# Fitting a nanobody to the PqqA binding protein

A surface that mixes strand, helix and loop poses a compound chemical problem. Backbone groups need hydrogen-bond partners, nonpolar side chains need cover, and charges must be paired or left in water. Here that surface belongs to the bacterial PqqA binding protein, and the binder is a nanobody (VHH).

Target sequence: MDRSTPIALARGVRLQWEPAQEARVLLYPEGMVQLNESAGEILALCDGRTLADLIDELSRRFPDADVADDVVEFLVDARSQGWVQWEEQGHEH

Starting design: QLQLVESGGGLVQAGGSMRLSCAASRNLGDAPVGWHRQAPGKQRELVAKISEEGIDYADSVKGRFTISRDNTKNTVYLQMNSLKVEDTAVYYCAAEDKRLMADYWGQGTQVTVSS

Backbone model:
């Protein structure tokens, strides 16, 4: 996963704040996912910015933690669930 | 994406019984699954939960409700006996994804208990 790769929510997936649950939720046609605080903060940064920018922002918010590996692991899992999307850059054709 | 679909709700007289089903679009394995309910004007509350650690019930339903799981059908059930008017609510199924620290939710099924 290249640090210059833009990362966004998957097509048909929306992220919003849900006051009734006091949490961020992902909405998609077949259902809803209620996120814990960490998952919601990562996904809120999946707005088309690069992985590098996303990690930089989280590092500023959590300066005492090394977030890079945990964030990449989360994003890989989130892509497998259809929550986020990206195109591999430098990928051999 | 994982889909949860609740069914089995409807109108029932007080003292009656009803079984809710939560059908998952894929095998949930041992993932924690809970039934929640929300009555009009109230906060959503956990009613029953099944996980590897066991089964938990809210005090208000203990002895009357039973949660069970059939992984061959990818379905979790809530058997509701001795229903009371106070049990009237929309019932939601939720499954935890520990890897992503998130919960999947169904759209809910209405249960109305009449006196």
């Amino acid at each position: 996963m290249d640090r210059s790769t833009p990362i966004a929510l998957a097509r048909g997936v929306r992220l919003q704040w849900e006051p009734a649950q006091e949490a961020r939720v992902l909405l998609y046609p077949e259902g809803m996912v209620q996120l814990n605080e960490s998952a919601g903060e990562i996904l809120a940064l999946c707005d088309g910015r690069t992985l590098a920018d996303l990690i930089d922002e989280l590092s500023r918010r959590f300066p005492d933690a090394d977030v890079a590996d945990d964030v990449v692991e989360f994003l890989v899992d989130a892509r497998s669930q259809g929550w986020v999307q990206w195109e591999e850059q430098g990928h051999e054709h | 994406q994982l889909q949860l679909v609740e069914s089995g709700g409807g109108l029932v007289q007080a003292g009656g019984s009803m079984r809710l089903s939560c059908a998952a679009s894929r095998n949930l394995g041992d993932a924690p699954v809970g039934w929640h309910r929300q009555a009009p004007g109230k906060q959503r509350e956990l009613v029953a939960k099944i996980s590897e650690e066991g089964i938990d019930y809210a005090d208000s339903v203990k002895g009357r409700f039973t949660i069970s799981r059939d992984n061959t059908k990818n379905t979790v059930y809530l058997q509701m006996n001795s229903l009371k008017v106070e049990d009237t609510a929309v019932y939601y199924c939720a499954a935890e994804d520990k890897r992503l620290m998130a919960d999947y939710w169904g759209q809910g099924t209405q249960v109305t208990v009449s006196s």

All structures and binding outcomes here are computer predictions, not measurements. Each design is compared with the incumbent, the best design so far. Mutations are always in the binder, and numbering runs sequentially along each chain rather than following an antibody scheme.

## The CDR3 loop

Q: Is mutating Arg99 to Lys, in CDR3, predicted to strengthen or weaken binding?

A: Likely neither; predicted affinity holds. The mutation preserves the positive charge, but neither design can be placed reliably on the target, so there are no contacts to compare. The starting design remains the incumbent.

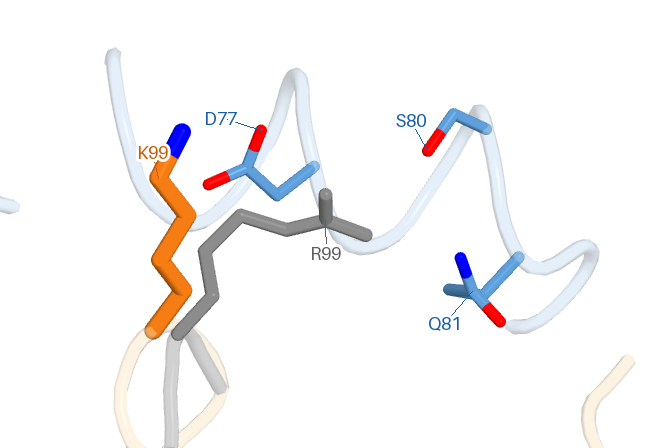
Arg99 to Lys, with the old side chain gray, the new one orange, and target Asp77, Ser80 and Gln81 blue. Here and below, any dashes link polar atoms that lie close in one sampled model; the text follows the consensus of the predictions, so the two can differ.

Q: If the binder carried Arg99 to Leu, would modelled binding get stronger?

A: No, it is predicted to weaken. Leucine removes the charge, but with the binding geometry still uncertain, no contact explains the loss. Arg99 stays.

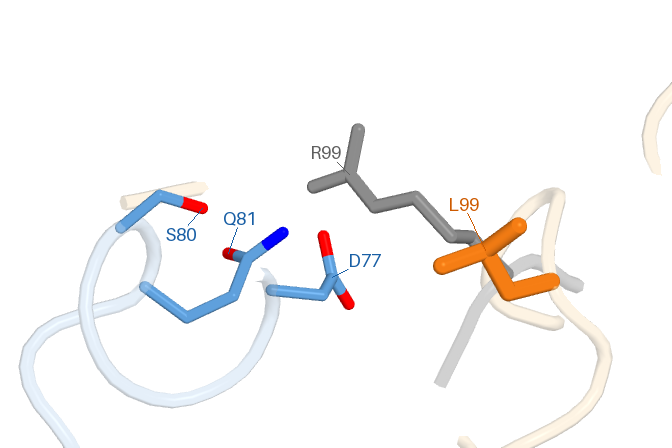
Arg99 to Leu, with target Asp77, Ser80 and Gln81.

Q: Does the design with Asp103 to Thr, further along CDR3, gain or lose computed affinity, and why?

A: It gains a great deal of predicted affinity. The previously uncertain complex takes a definite form, with a hydrogen bond between the backbones of binder Thr103 and target Gln34. Aspartate has the same backbone, so the benefit may come from shedding a negative charge beside the target's strand. This design becomes the incumbent.

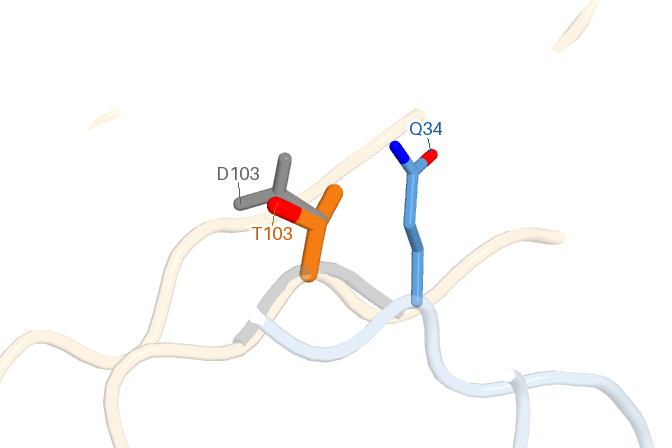
Asp103 to Thr, with target Gln34.

## Where CDR3 meets helix and strand

Q: What is the likely effect of Leu100 to Tyr?

A: A predicted loss in binding. Binder Leu100 nestles among target Phe74, Asp77, Ala78 and Gln81 on a helix, and Trp83 just beyond. Tyrosine gives up that packing, making a hydrogen bond from its backbone to target Asn36, while binder Asp97 approaches the like-charged target Asp77. The ring is probably a poor fit, and Leu100 stays.

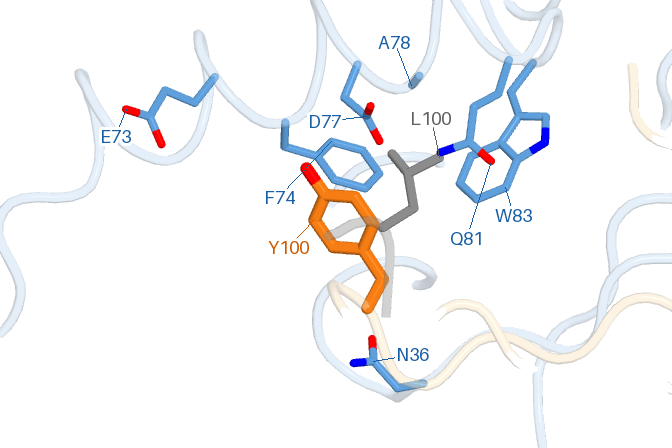
Leu100 to Tyr, with target residues including Asn36, Phe74, Asp77 and Trp83.

Q: Does Tyr104 to Glu, at the end of CDR3, leave modelled binding unchanged?

A: No, predicted binding falls sharply. Binder Tyr104 lies against target Val33 and Trp83 and hydrogen-bonds to Gln81 and Trp83. With glutamate, no reliable complex emerges, perhaps because a carboxylate is costly to bury against this partly nonpolar patch. The incumbent stands.

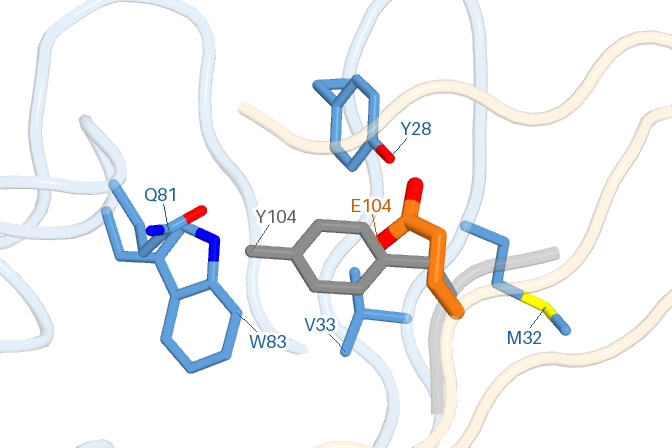
Tyr104 to Glu, with target Tyr28, Met32, Val33, Gln81 and Trp83.

Q: Are Met101 to Thr and Thr103 to His together expected to strengthen or weaken binding?

A: They are predicted to weaken it. Binder residue 101 still touches target Asn36 but loses their backbone hydrogen bond, whereas His103 keeps the bond to target Gln34. The missing bond is a plausible cause, although neither mutation is tested alone. Both are dropped.

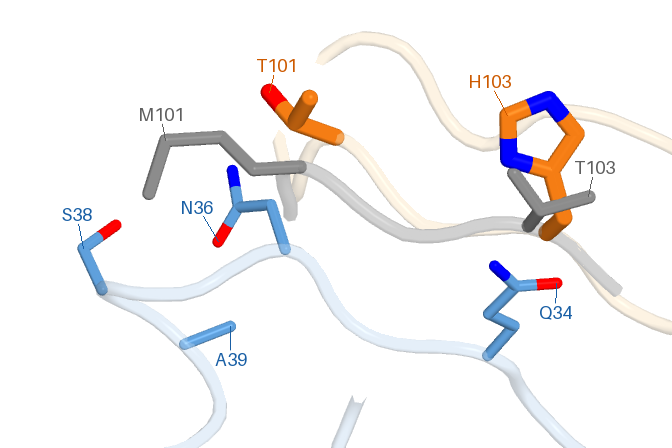
Met101 to Thr and Thr103 to His, with target Gln34, Asn36, Ser38 and Ala39.

Q: If the binder carried Leu100 to Trp, would it be expected to bind more tightly?

A: No, modelled binding weakens greatly. Tryptophan contacts target Glu73, Phe74 and Asp77 and forms hydrogen bonds to Asp77 and Asn36, but no longer sits against Ala78, Gln81 or Trp83. Binder Met101 loses its backbone bond, Ala102 its packing against target Trp83, and Tyr104 its hydrogen bond to that residue. Binder Asp97 again nears target Asp77. The bulky ring seems to displace the loop, so Leu100 stays.

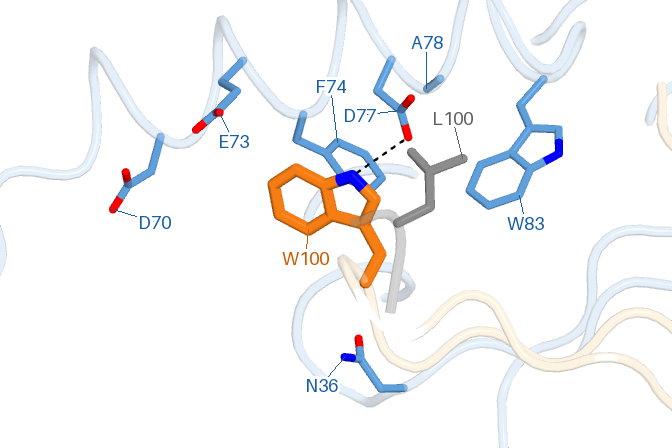
Leu100 to Trp, with target residues including Asn36, Glu73, Phe74, Asp77 and Trp83.

Q: Does the Ala102 to Arg design gain or lose predicted affinity against the incumbent?

A: It loses heavily in the prediction. The methyl group of binder Ala102 rests on target Trp83, while the arginine design has no dependable placement. A long, charged side chain probably cannot fit this space. Ala102 is retained.

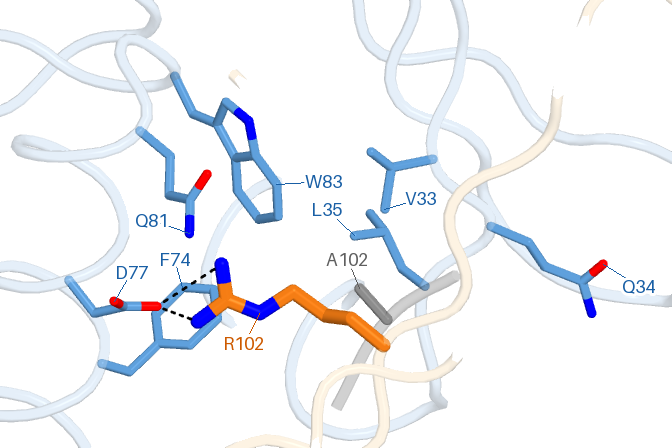
Ala102 to Arg, with target residues including Leu35, Phe74 and Trp83.

## Around target Gln81 and Tyr28

Q: What is the likely effect of Arg26 to Thr in CDR1, combined with Asp97 to Asn in CDR3?

A: A predicted gain in binding. Binder Arg26 hydrogen-bonds to target Gln81, whereas Thr26 has no lasting contact. Binder Asp97 has no steady partner, and Asn97 only grazes target Gln81. These contacts do not explain the gain. Removing an acid that can approach target Asp77 may help, but the two effects cannot be separated. Both mutations are carried forward.

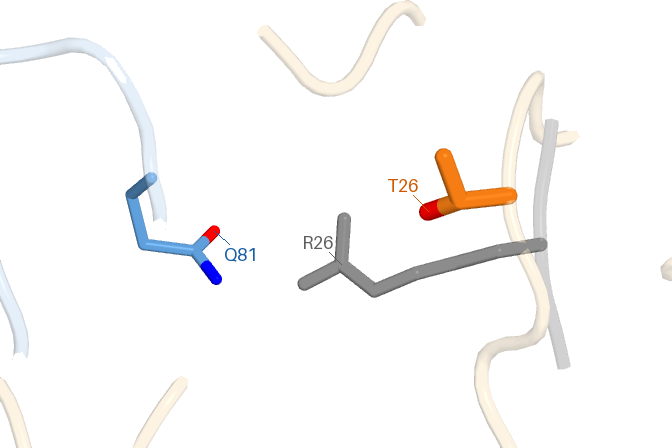
Arg26 to Thr, with target Gln81.

Q: Does Tyr104 to Asn leave computed binding unchanged?

A: No, predicted binding rises greatly. Tyrosine's packing against target Tyr28, Val33 and Trp83, and its hydrogen bonds to Gln81 and Trp83, give way to a hydrogen bond with Tyr28. Meanwhile, binder Gln1 gains a backbone bond with target Gln81, and binder Met101 settles against target Ser38 and Ala39. The smaller residue may let the rest of the binder seat better. Asn104 joins the incumbent.

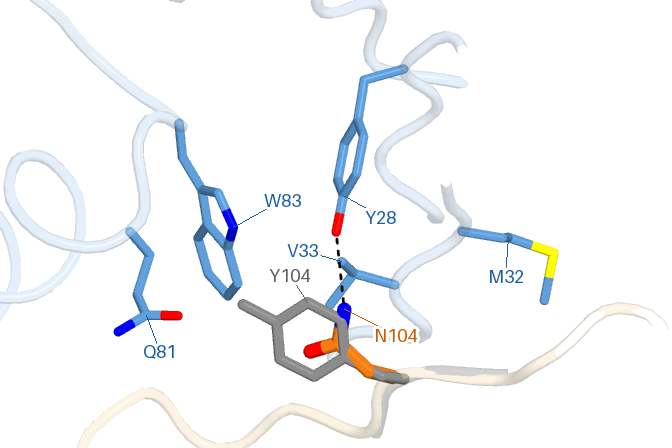
Tyr104 to Asn, with target Tyr28, Met32, Val33, Gln81 and Trp83.

## The helix face around target Asp77

Q: Is a design with Asn97 to Arg and Leu100 to Asp expected to gain or lose affinity?

A: It is predicted to lose a great deal. In the incumbent, Asn97 brushes target Gln81 and Leu100 fills the hollow by the helix; the new design cannot be placed with confidence. An aspartate among nonpolar groups and beside target Asp77 is a reasonable suspect, though Arg97 may contribute. Neither is kept.

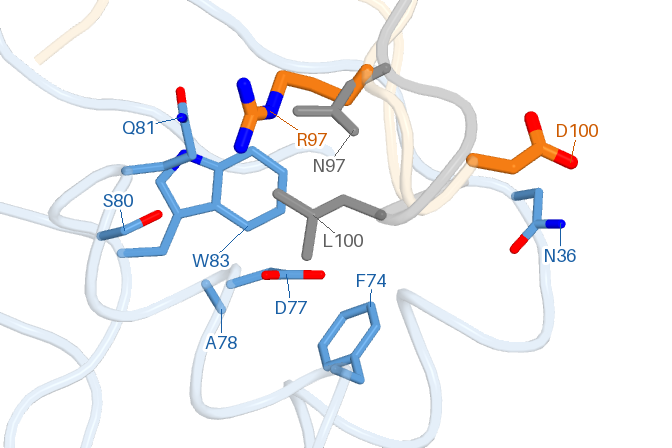
Asn97 to Arg and Leu100 to Asp, overlaid on the incumbent's pose, with target residues including Phe74, Asp77, Gln81 and Trp83.

Q: If the binder carried Arg99 to Tyr, would predicted binding get stronger?

A: No, it is expected to weaken markedly. In this incumbent, Arg99 forms a salt bridge with target Asp77. Neutral tyrosine finds no stable contact, so the lost charge pair probably accounts for the drop. Arg99 stays.

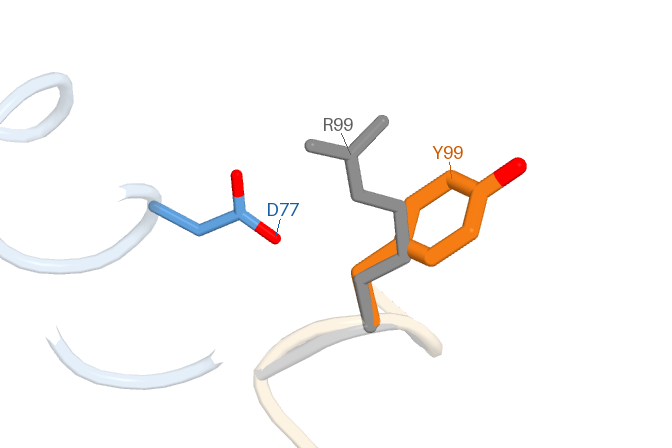
Arg99 to Tyr, with target Asp77.

Q: Does the Leu100 to Met design gain or lose predicted affinity, and why?

A: It loses much of its computed affinity. Methionine keeps leucine's contacts except for target Gln81, but neighbouring binder Met101 comes away from target Ser38, Ala39 and Phe74. Hydrophobicity alone appears insufficient, and leucine's branched shape may help position the loop. The incumbent stands.

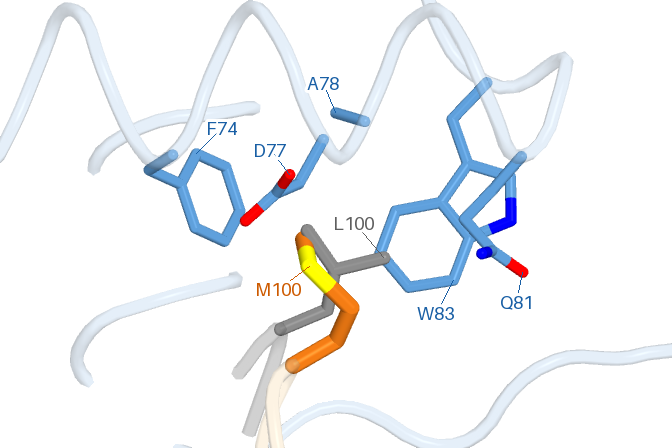
Leu100 to Met, with target Phe74, Asp77, Ala78, Gln81 and Trp83.

Q: What is the likely effect of Arg99 to Gly with Leu100 to Tyr?

A: A large predicted loss in binding. The salt bridge to target Asp77 disappears, and Tyr100 leaves the helix face to make only glancing contact with target Asn36. Binder Met101 also loses target Ser38 and Ala39. Either mutation could contribute, and both are discarded.

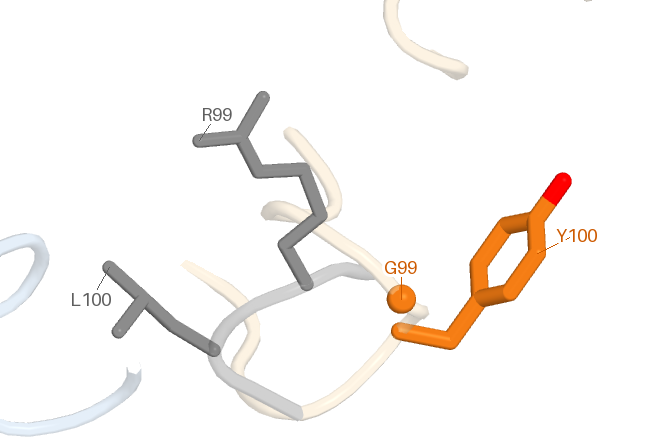
Arg99 to Gly and Leu100 to Tyr, with the old binder overlaid on the new pose and no target residue near enough to draw.

## Along the target strand

Q: Does Thr103 to Trp leave modelled binding unchanged?

A: Yes, predicted binding is about the same. Tryptophan keeps the backbone bond with target Gln34 and adds packing against it, while binder Gln1 loses its backbone bond with target Gln81. There seems to be room for bulk but no net reward. Thr103 stays.

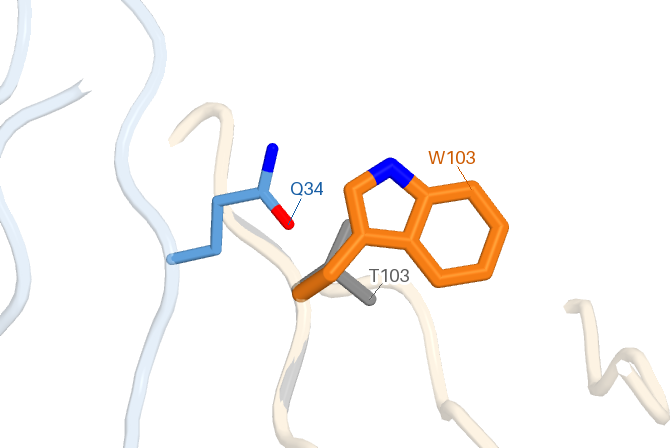
Thr103 to Trp, with target Gln34.

Q: Is Thr103 to Ser predicted to strengthen or weaken binding?

A: Likely neither; modelled affinity holds. The backbone bond to target Gln34 persists, and that glutamine trades a hydrogen bond with binder Trp105 for one with binder Arg44. This suggests that position 103 works mainly through its backbone. The incumbent is retained.

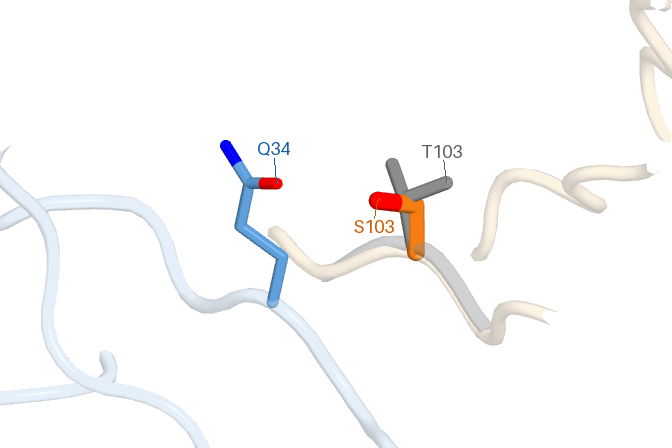
Thr103 to Ser, with target Gln34.

Q: If the binder carried Ala102 to Gly and Asn104 to Tyr, would computed binding get stronger?

A: No, it is predicted to be far weaker. Alanine packs against target Leu35 and Trp83, whereas glycine merely skims Val33 through Asn36. Binder Tyr104 recovers its earlier contacts in place of asparagine's hydrogen bond to target Tyr28. Binder Gln1 loses its backbone bond with target Gln81, and binder Met101 loses target Ala39. The earlier comparison at 104 suggests that tyrosine contributes, but glycine's share is unknown. Neither mutation is kept.

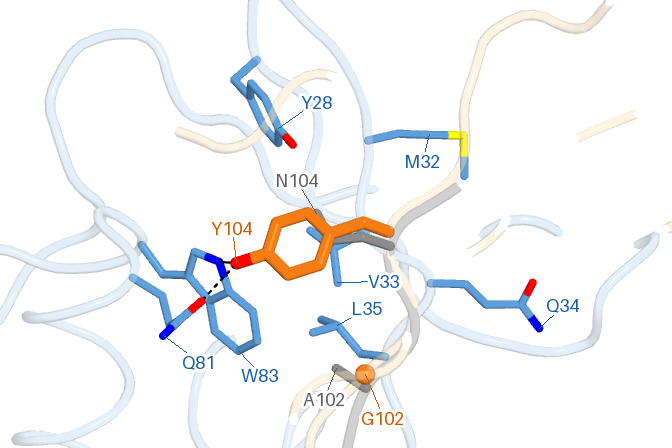
Ala102 to Gly and Asn104 to Tyr, with target residues including Tyr28, Val33, Leu35, Gln81 and Trp83.

## The whole interface

The best design carries Arg26 to Thr, Asp97 to Asn, Asp103 to Thr and Tyr104 to Asn. Its interface is modelled with confidence, and it is predicted to bind far better than the start.

Final design: QLQLVESGGGLVQAGGSMRLSCAASTNLGDAPVGWHRQAPGKQRELVAKISEEGIDYADSVKGRFTISRDNTKNTVYLQMNSLKVEDTAVYYCAAENKRLMATNWGQGTQVTVSS

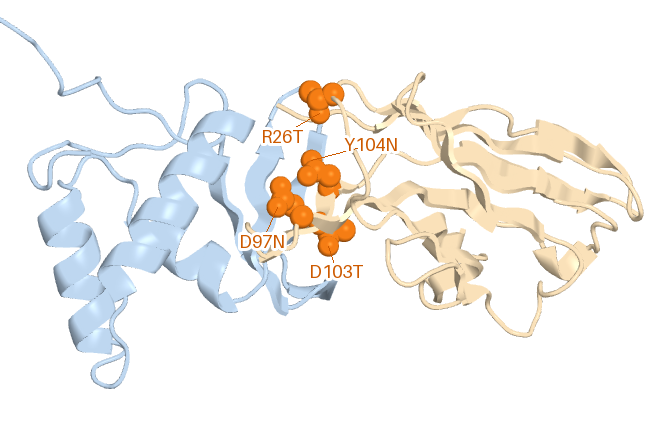
The final complex, with the target pale blue, the binder pale orange, and side chains that differ from the start as orange spheres.

The predictions favor an interface carried by binder residues 99 to 105. Backbone hydrogen bonds join binder Met101, Thr103 and framework Trp105 to target Asn36, Gln34 and Met32, respectively. The binder's first three residues add contacts with target Tyr28, Glu30, Gln81 and Gly82.

On the helix side, the favored binder has arginine at 99 to pair with target Asp77, and a compact, branched leucine at 100 against target Phe74 and Trp83. It keeps Met101 against target Ser38, Ala39 and Phe74, and a small, nonpolar Ala102 against target Leu35 and Trp83. Position 103 accepts neutral side chains as different as serine and tryptophan, while 104 does best with the small, polar asparagine. Thr26 and Asn97 are supported only as a pair.

The predictions argue against acids at 103 or 104, arginine at 102, aromatic rings or methionine at 100, and removing the positive charge at 99. They favor side chains that let the whole loop seat against the target, even when a larger one would make more contacts of its own.